# Reshaping a minibinder for an OmpA family protein

A proline sits in the middle of a surface loop on our target, an OmpA family protein from Pseudomonadota. Just before it comes a run of charged residues, and just after it a stretch of small, uncharged ones.

Target sequence: MSSIEAIKSELGATETARGTLVALPGDVLFDFDKADIRPSARPILAKLAQLIESEKPGSISIEGHTDSKGDESYNDRLSLARARAVRDFLKDVHQVPGDTMKATGLGEDRPTAPNANPDGSDDEQGRQQNRRVEIVLGDG

Starting binder, 64 residues: MTPFERLESDPAWLDQVAAQQFERLIRKIRKAGSGADRERLIRKLREAKREFGELAEIAARRQQ

Backbone model:
């Protein structure tokens, strides 16, 4: 396995029609209701930067997501702030060119897991999966 | 398997996630009544249907 394949495996990277997708859990990156990058998240973001350096993508989309709890407008703002924090960290700490990166906040609008169980009760595991930042490395 | 990989490969999972999202948006549209907020929510529903439809096409190809 090449070192880049090992990095992709560790990041859980998948190939999509939009390019290489990395989904980083929000609970790994941020404290509750915060957009500041946790110090403990720096190693996984360093690996993301290493993947970016290897693939040299023409475009990078950084997309913030929340679960469905709370105010929609607040979630829109939090998700955008989180996406920007990842962008800025990659730019400032790892010198990823800022003009290749676009930060977007998608709030609660793009779930990848159910936020509620079939009986309507809270699905904490699904909500945890929805709290994430997605990074898409486009081929240009 | 990552959550996104599951959306692209598990039609029952995709249906569950999509249906829940559509139901939430429809409920919000009904509560909004009329006006700009209702129109915004209708646009969100259309976008969600487009996006989940695209995922459904990917999932169908992977079942072949």
């Amino acid at each position: 396995m090449s070192s880049i394949e090992a990095i992709k495996s560790e990041l859980g990277a998948t190939e999509t029609a939009r390019g290489t997708l990395v989904a980083l859990p929000g609970d790994v990156l941020f404290d509750f209701d915060k957009a500041d990058i946790r110090p403990s998240a720096r190693p996984i973001l360093a690996k993301l930067a290493q993947l970016i350096e290897s693939e040299k993508p023409g475009s990078i989309s950084i997309e913030g997501h929340t679960d469905s709890k709370g105010d929609e407008s607040y979630n829109d703002r939090l998700s955008l702030a989180r996406a920007r924090a990842v962008r800025d960290f990659l730019k400032d700490v790892h010198q990823v060119p800022g003009d290749t990166m676009k930060a977007t906040g998608l709030g609660e609008d793009r779930p990848t897991a159910p936020n509620a169980n079939p009986d309507g009760s809270d699905d904490e595991q699904g909500r945890q999966q929805n709290r994430r930042v997605e990074i898409v490395l486009g081929d240009g | 398997m990552t959550p996104f990989e599951r959306l692209e490969s598990d039609p029952a999972w995709l249906d569950q996630v999509a249906a829940q999202q559509f139901e939430r948006l429809i409920r919000k549209i009904r509560k909004a009544g009329s006006g700009a907020d209702r129109e915004r929510l209708i646009r969100k529903l259309r976008e969600a249907k487009r996006e989940f439809g695209e995922l459904a096409e990917i999932a169908a190809r992977r079942q072949q």

That proline is the target's Pro111. The binder lays its second helix along the loop, with its first and third helices reaching nearby surfaces. Every structure and outcome here is computed, and none has been confirmed by experiment. Each round makes substitutions in the best design so far, called the parent.

## Round 1: p.Leu7Glu

Does p.Leu7Glu make the predicted association less stable? Yes, far less. In the parent, Leu7 on the first helix rests against target Thr112, whereas the variant cannot be placed on the target with confidence. A charge is probably costly where a hydrophobic side chain was sheltered.

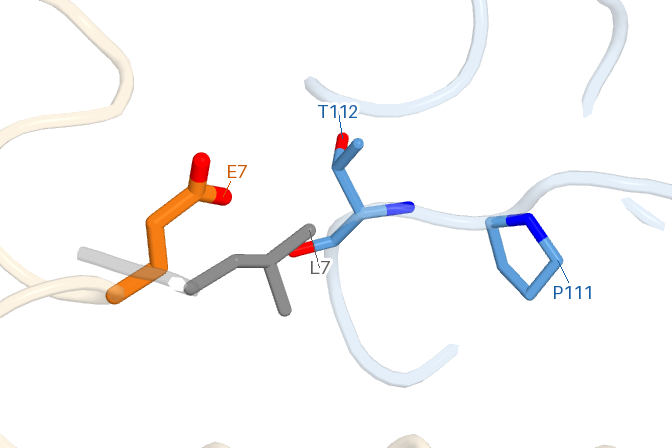
The p.Leu7Glu site beside target Pro111 and Thr112, with the old side chain gray, the new one orange and target residues blue. Here and below, any dashes link polar atoms that lie close in one sampled model; the text counts only contacts that most of the models share.

## Round 2: p.Val17Asp

With p.Val17Asp, does predicted binding drop? Yes, steeply. The binder's Val17, on the second helix, nestles against target Pro111, Thr112, Ala113 and Pro114. With aspartate, no reliable binding arrangement emerges, plausibly because this uncharged patch cannot repay a carboxylate for losing its water.

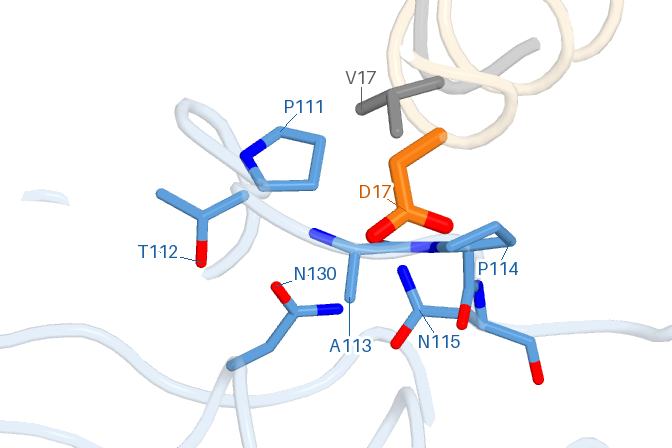
The p.Val17Asp variant overlaid on the parent's pose, near target Pro111 through Asn115.

## Round 3: p.Phe4Ile/p.Glu5Gln/p.Phe52Ile

Which way does predicted binding move with p.Phe4Ile/p.Glu5Gln/p.Phe52Ile? Sharply downward. The parent's Phe4 lies against target Thr16 and Leu21, its Glu5 meets target Thr14, and its Phe52 grazes target Pro111. The variant has no dependable pose, and the loss cannot be assigned to any one substitution.

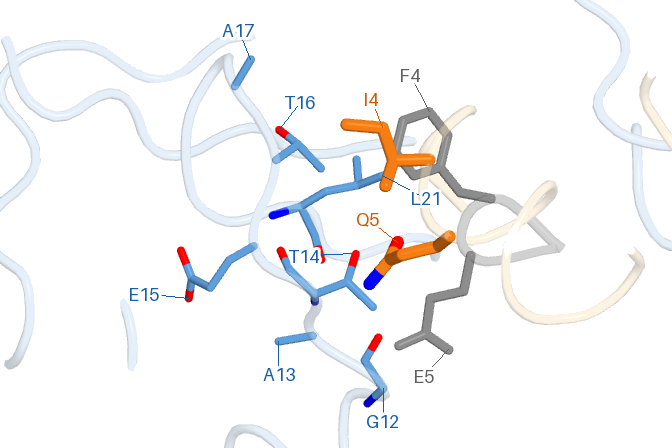
The p.Phe4Ile and p.Glu5Gln substitutions overlaid on the parent's pose, near target Thr14, Thr16 and Leu21.

## Round 4: p.Glu5Gln

Is p.Glu5Gln alone predicted to be affinity-enhancing, affinity-reducing or affinity-neutral? Affinity-neutral, so the parent stays. Glutamine leans on target Thr14 just as glutamate does, suggesting that this first-helix contact does not need a charge.

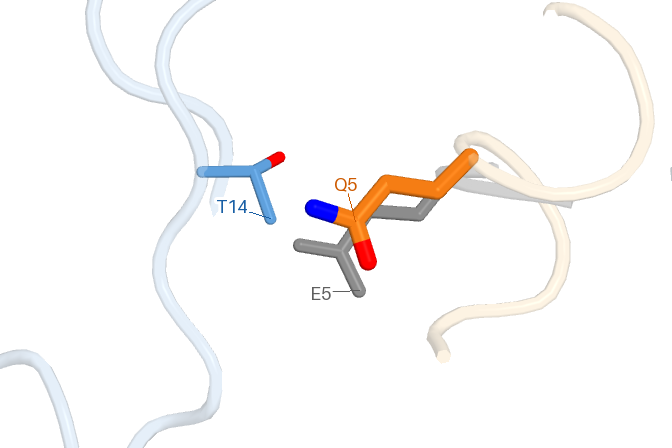
The p.Glu5Gln site beside target Thr14.

## Round 5: p.Phe4Thr

True or false: p.Phe4Thr is expected to favor binding over the parent? False; predicted binding is essentially unaffected, and Phe4 stays. Threonine still reaches target Leu21 but gives up target Thr16, so the aromatic ring appears dispensable.

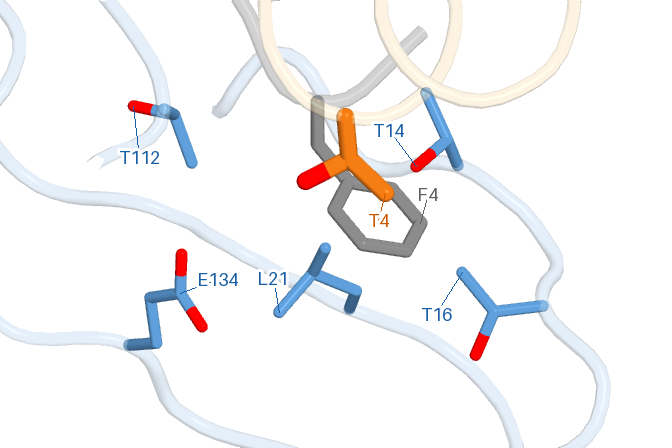
The p.Phe4Thr site with target Thr16, Leu21, Thr112 and Glu134.

## Round 6: p.Gln21His

Would swapping the parent for p.Gln21His improve our hit? Yes, it is a predicted improvement. The binder's Gln21, on the second helix, hydrogen-bonds to the backbone of target Asp109 and touches target Pro111. Histidine keeps both interactions and also settles against Asp109. Its flat, less flexible ring may fit the loop more snugly. His21 is carried forward.

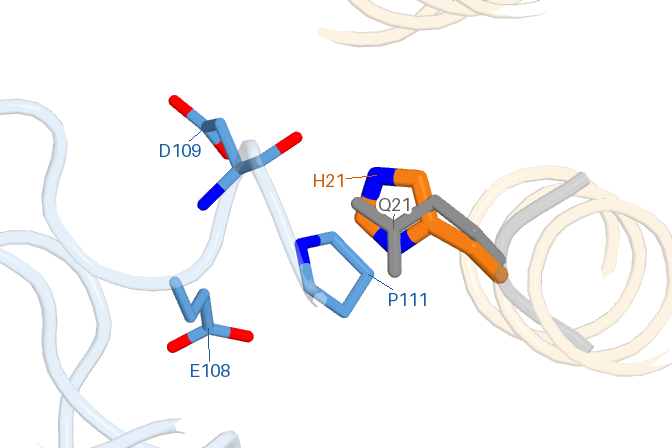
The p.Gln21His site with target Glu108, Asp109 and Pro111.

## Round 7: p.Glu51Tyr

Does p.Glu51Tyr make the modelled association less stable? No, it becomes more stable. Glu51, on the binder's third helix, forms a salt bridge with target Arg110. Tyrosine stays against that arginine without the charge pairing, and the binder's Glu47 loses its own bridge to it. An aromatic face against arginine may be worth more than salt bridges that compete with water. Tyr51 joins the parent.

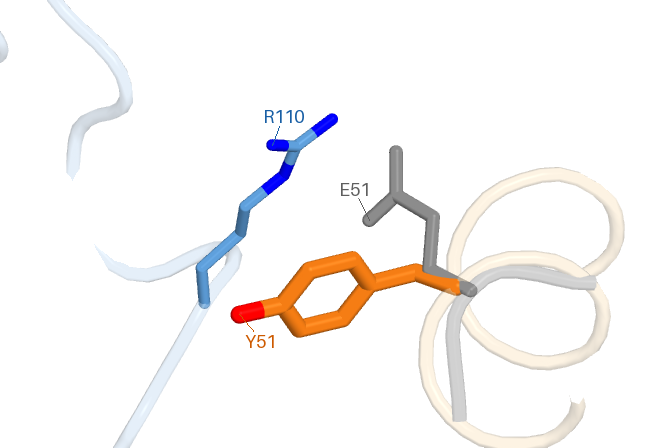
The p.Glu51Tyr site beside target Arg110.

## Round 8: p.Trp13Tyr

With p.Trp13Tyr, does predicted binding drop? No, it holds steady, and Trp13 stays. This second-helix tryptophan hydrogen-bonds to the backbone of target Thr112 and covers target Ala113 and Pro114. Tyrosine keeps the bond and the Pro114 contact, trading Ala113 for Thr112, which the binder's Pro3 now also touches. Either aromatic hydrogen-bond donor seems to serve.

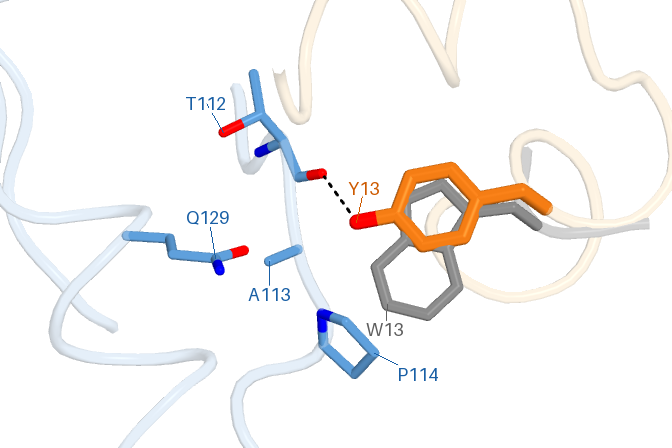
The p.Trp13Tyr site with target Thr112, Ala113 and Pro114.

## Round 9: p.Thr2Asn/p.Val17Ile/p.His21Glu

Which way does computed binding move with p.Thr2Asn/p.Val17Ile/p.His21Glu? Far downward. The binder's Asn2 gains a hydrogen bond to the backbone of target Gly12, while its Ile17 loses touch with target Thr112. Its Glu21 gives up histidine's backbone bond to target Asp109 and puts a negative charge beside that aspartate. Repulsion is a likely contributor, though this round does not isolate it.

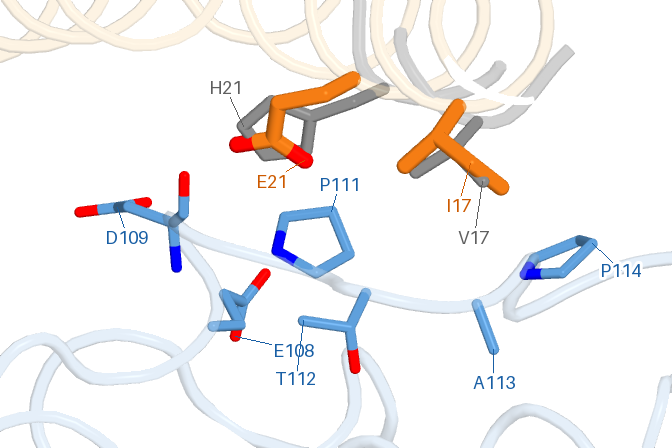
The p.Val17Ile and p.His21Glu sites with target Asp109 and Pro111 through Pro114.

## Round 10: p.Phe4Gln

Is p.Phe4Gln expected to enhance affinity, reduce it or leave it alone? It is predicted to be neutral, and is not kept. Like threonine, glutamine retains target Leu21 and lets go of target Thr16, another sign that this binder position accepts polar side chains.

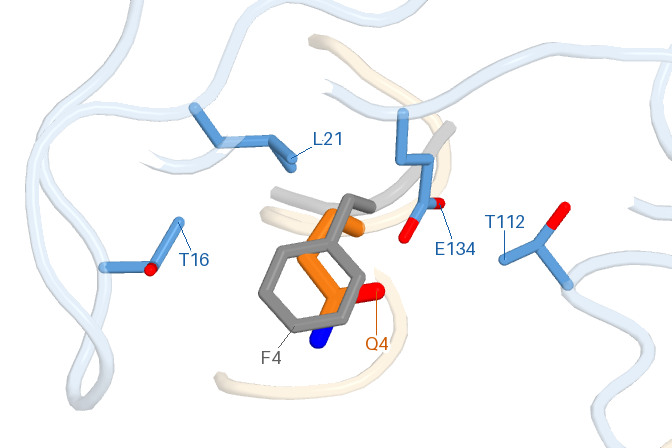
The p.Phe4Gln site with target Thr16, Leu21, Thr112 and Glu134.

## Round 11: p.Glu47Asp

True or false: p.Glu47Asp would favor predicted binding? False; it is about the same, so the parent stands. Neither acid at this third-helix position holds a consistent contact with the target. The binder's Lys28 loses its salt bridge to target Glu72, at no evident cost.

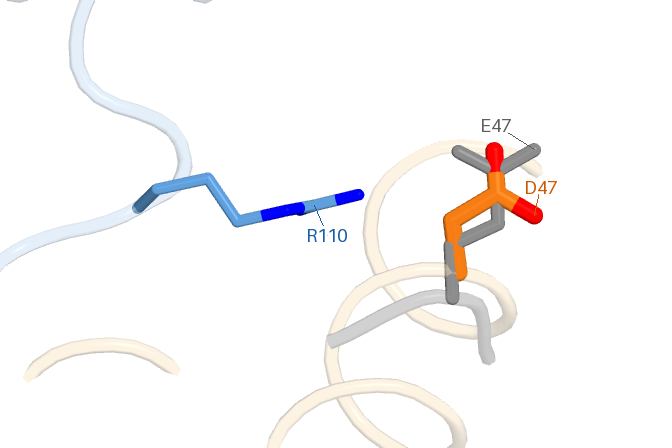
The p.Glu47Asp site with target Arg110.

## Round 12: p.Val17Tyr

Would trading the parent for p.Val17Tyr improve our hit? No, it is a large predicted setback. Tyrosine hydrogen-bonds to target Asn115 but loses valine's contacts with target Thr112 and Ala113. The binder shifts, gaining some interactions while its Trp13 loses the bond to target Thr112 and its first helix leaves target Thr14 and Thr16. The ring is probably too large for valine's space.

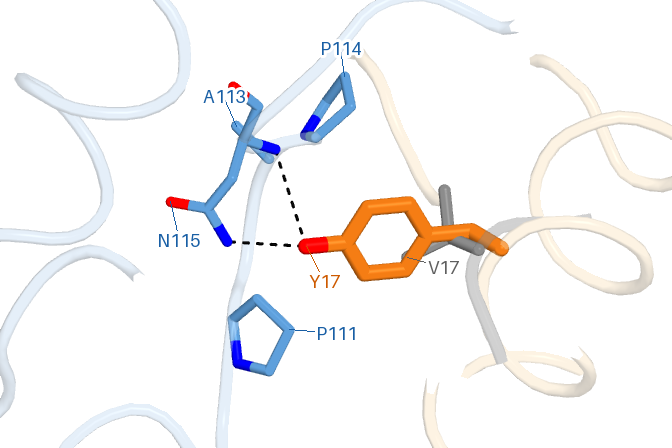
The p.Val17Tyr site, with the parent overlaid on the variant's pose, near target Pro111, Pro114 and Asn115.

## Round 13: p.Phe4Pro/p.Arg24Leu/p.Arg40Leu

Does p.Phe4Pro/p.Arg24Leu/p.Arg40Leu destabilize the predicted association? Yes, severely. The parent's Arg24 bonds to the backbone of target Ser68 and pairs with target Glu108, while its Arg40 pairs with target Glu72. Leucine can do none of this, and proline may disturb the first helix where Phe4 meets target Thr16 and Leu21. With three changes and no trustworthy pose, the cause remains open.

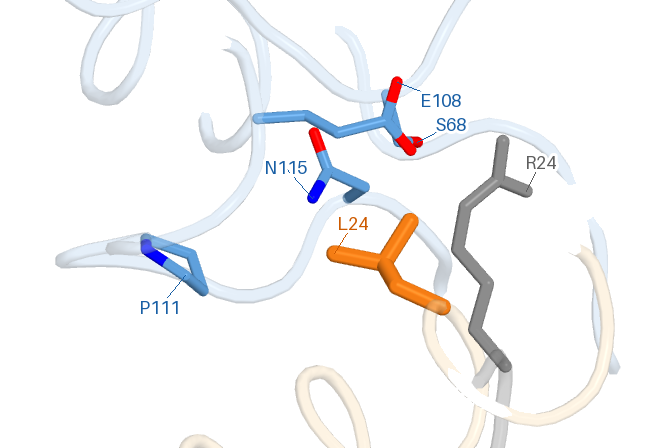
The p.Arg24Leu substitution overlaid on the parent's pose, near target Ser68 and Glu108.

## Round 14: p.Glu8Asp/p.Tyr51Trp/p.Phe52Arg

With p.Glu8Asp/p.Tyr51Trp/p.Phe52Arg, does modelled binding drop? Yes, a long way. The binder's Trp51 reaches beyond target Arg110 to Pro111 and Thr112, but its Arg52 abandons phenylalanine's contact with target Pro111, and its Asp8 loses a faint touch on target Thr16. The pose shifts, and binder Trp13 again loses its backbone bond. Local gains may not offset a disturbed fit, whichever substitution causes it.

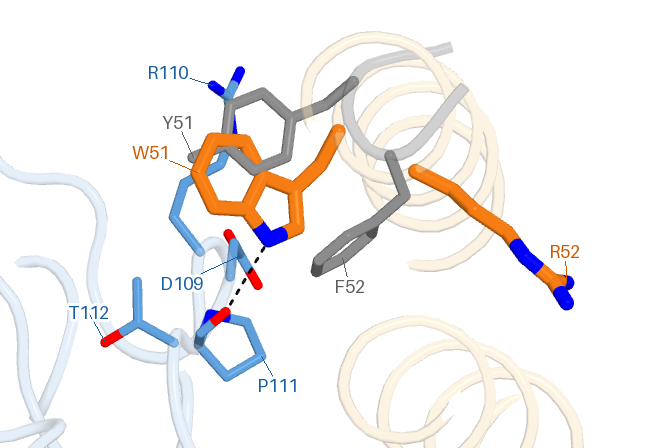
The p.Tyr51Trp and p.Phe52Arg sites with target Asp109 through Thr112.

## Round 15: p.Gln20Asn

Which way does predicted binding move with p.Gln20Asn? Downward. At this second-helix position, both amides touch target Pro114 and Ala116 and hydrogen-bond to the backbone of target Asn115 and Ala116. The contacts do not explain the loss, though the shorter side chain may reach less comfortably.

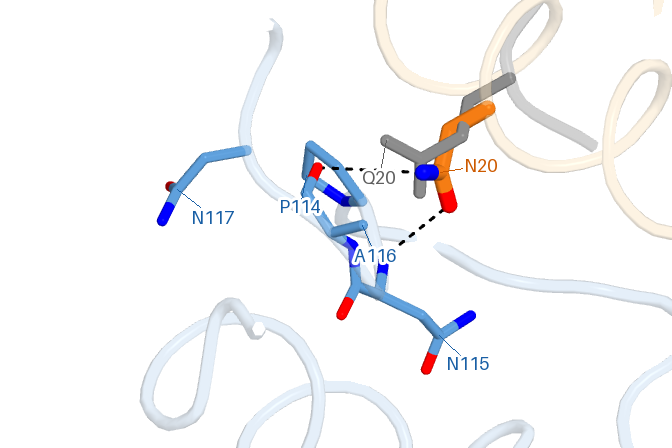
The p.Gln20Asn site with target Pro114, Asn115 and Ala116.

## Round 16: p.Phe4Gln/p.Ser9Asn/p.Phe52Tyr

Is p.Phe4Gln/p.Ser9Asn/p.Phe52Tyr predicted to be affinity-enhancing, affinity-reducing or affinity-neutral? Affinity-enhancing, and all three substitutions are carried forward. The binder's Tyr52 keeps a ring against target Pro111 and adds a hydrogen bond to its backbone. Binder Gln4 keeps target Leu21, exchanges target Thr16 for Thr112 and bonds to target Glu134, while binder Glu8 settles against Thr16. Position 9 has no lasting contact before or after.

Since p.Phe4Gln alone is neutral, the new tyrosine hydroxyl is an attractive explanation, but no variant tests it separately.

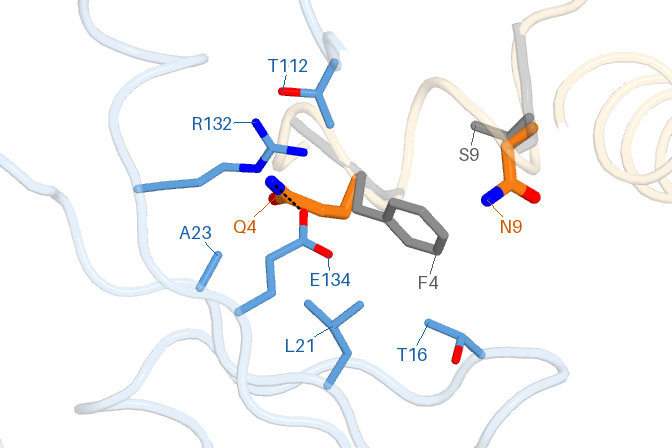
The p.Phe4Gln and p.Ser9Asn sites with target Thr16, Leu21, Thr112 and Glu134.

## Round 17: p.Trp13Tyr/p.Val17Glu/p.Leu41Ala

True or false: p.Trp13Tyr/p.Val17Glu/p.Leu41Ala is expected to favor binding? False; it is predicted to disfavor binding strongly. The binder's Glu17 bonds to target Asn115 but leaves target Thr112, Ala113 and Pro114. Its Tyr13 lacks the backbone bond to target Thr112, and its Ala41 loses a slight brush with target Glu72. The binder moves, and its Gln4 loses its contacts. Earlier rounds make position 17 the main suspect, without proving it.

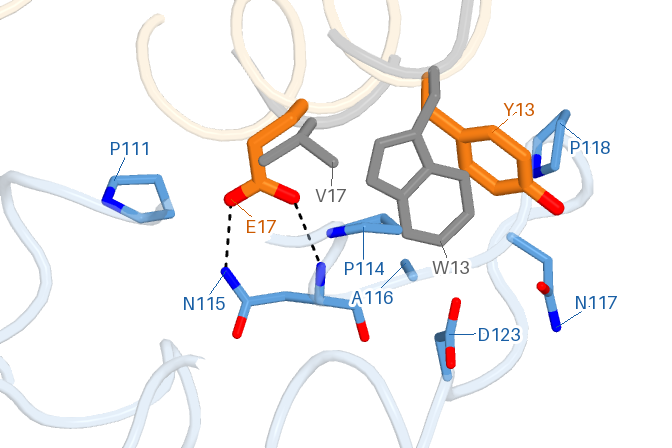
The p.Val17Glu and p.Trp13Tyr sites, with the parent overlaid on the variant's pose, near target Pro111, Pro114 and Asn115.

## What the target wants from a binder

The best design comes from round 16 and carries p.Phe4Gln/p.Ser9Asn/p.Gln21His/p.Glu51Tyr/p.Phe52Tyr. Its predicted binding is far better than the starting design's, and its interface is modelled with confidence.

Final sequence: MTPQERLENDPAWLDQVAAQHFERLIRKIRKAGSGADRERLIRKLREAKRYYGELAEIAARRQQ

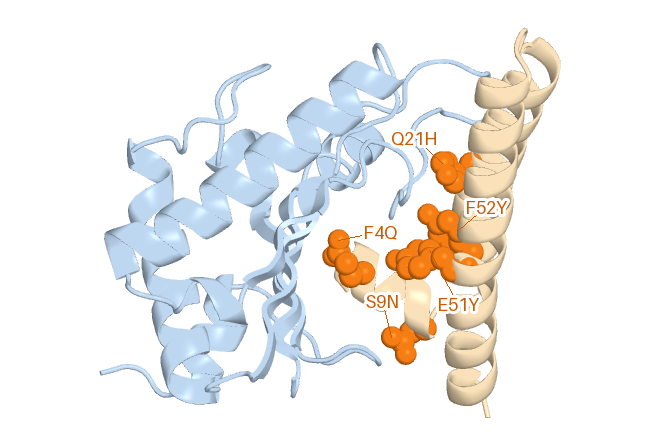
The whole final complex, with the target pale blue, the binder pale orange and side chains that differ from the start as orange spheres.

The predictions favor a close fit along the target loop from Asp109 to Ala116. At its center they favor aliphatic binder side chains, Leu7 and the compact Val17. Around these sit residues that hydrogen-bond to the loop's backbone: tryptophan or tyrosine at binder position 13, glutamine over asparagine at 20, and histidine over glutamine at 21. Tyrosine is preferred to glutamate at 51, facing target Arg110, and tyrosine at 52 belongs to the best combination.

The binder's Arg24, Lys28, Arg40 and Lys44 complement the target's acidic Glu72, Asp76, Glu108 and Asp109. They look worth keeping, though none is tested alone. Binder positions 4, 5 and 47 tolerate the single substitutions tried.

The predictions argue against an acid at binder position 7 or 17, a bulky ring at 17 and, less certainly, a negative charge beside target Asp109. They favor new contacts that leave the binder seated as it is on the loop.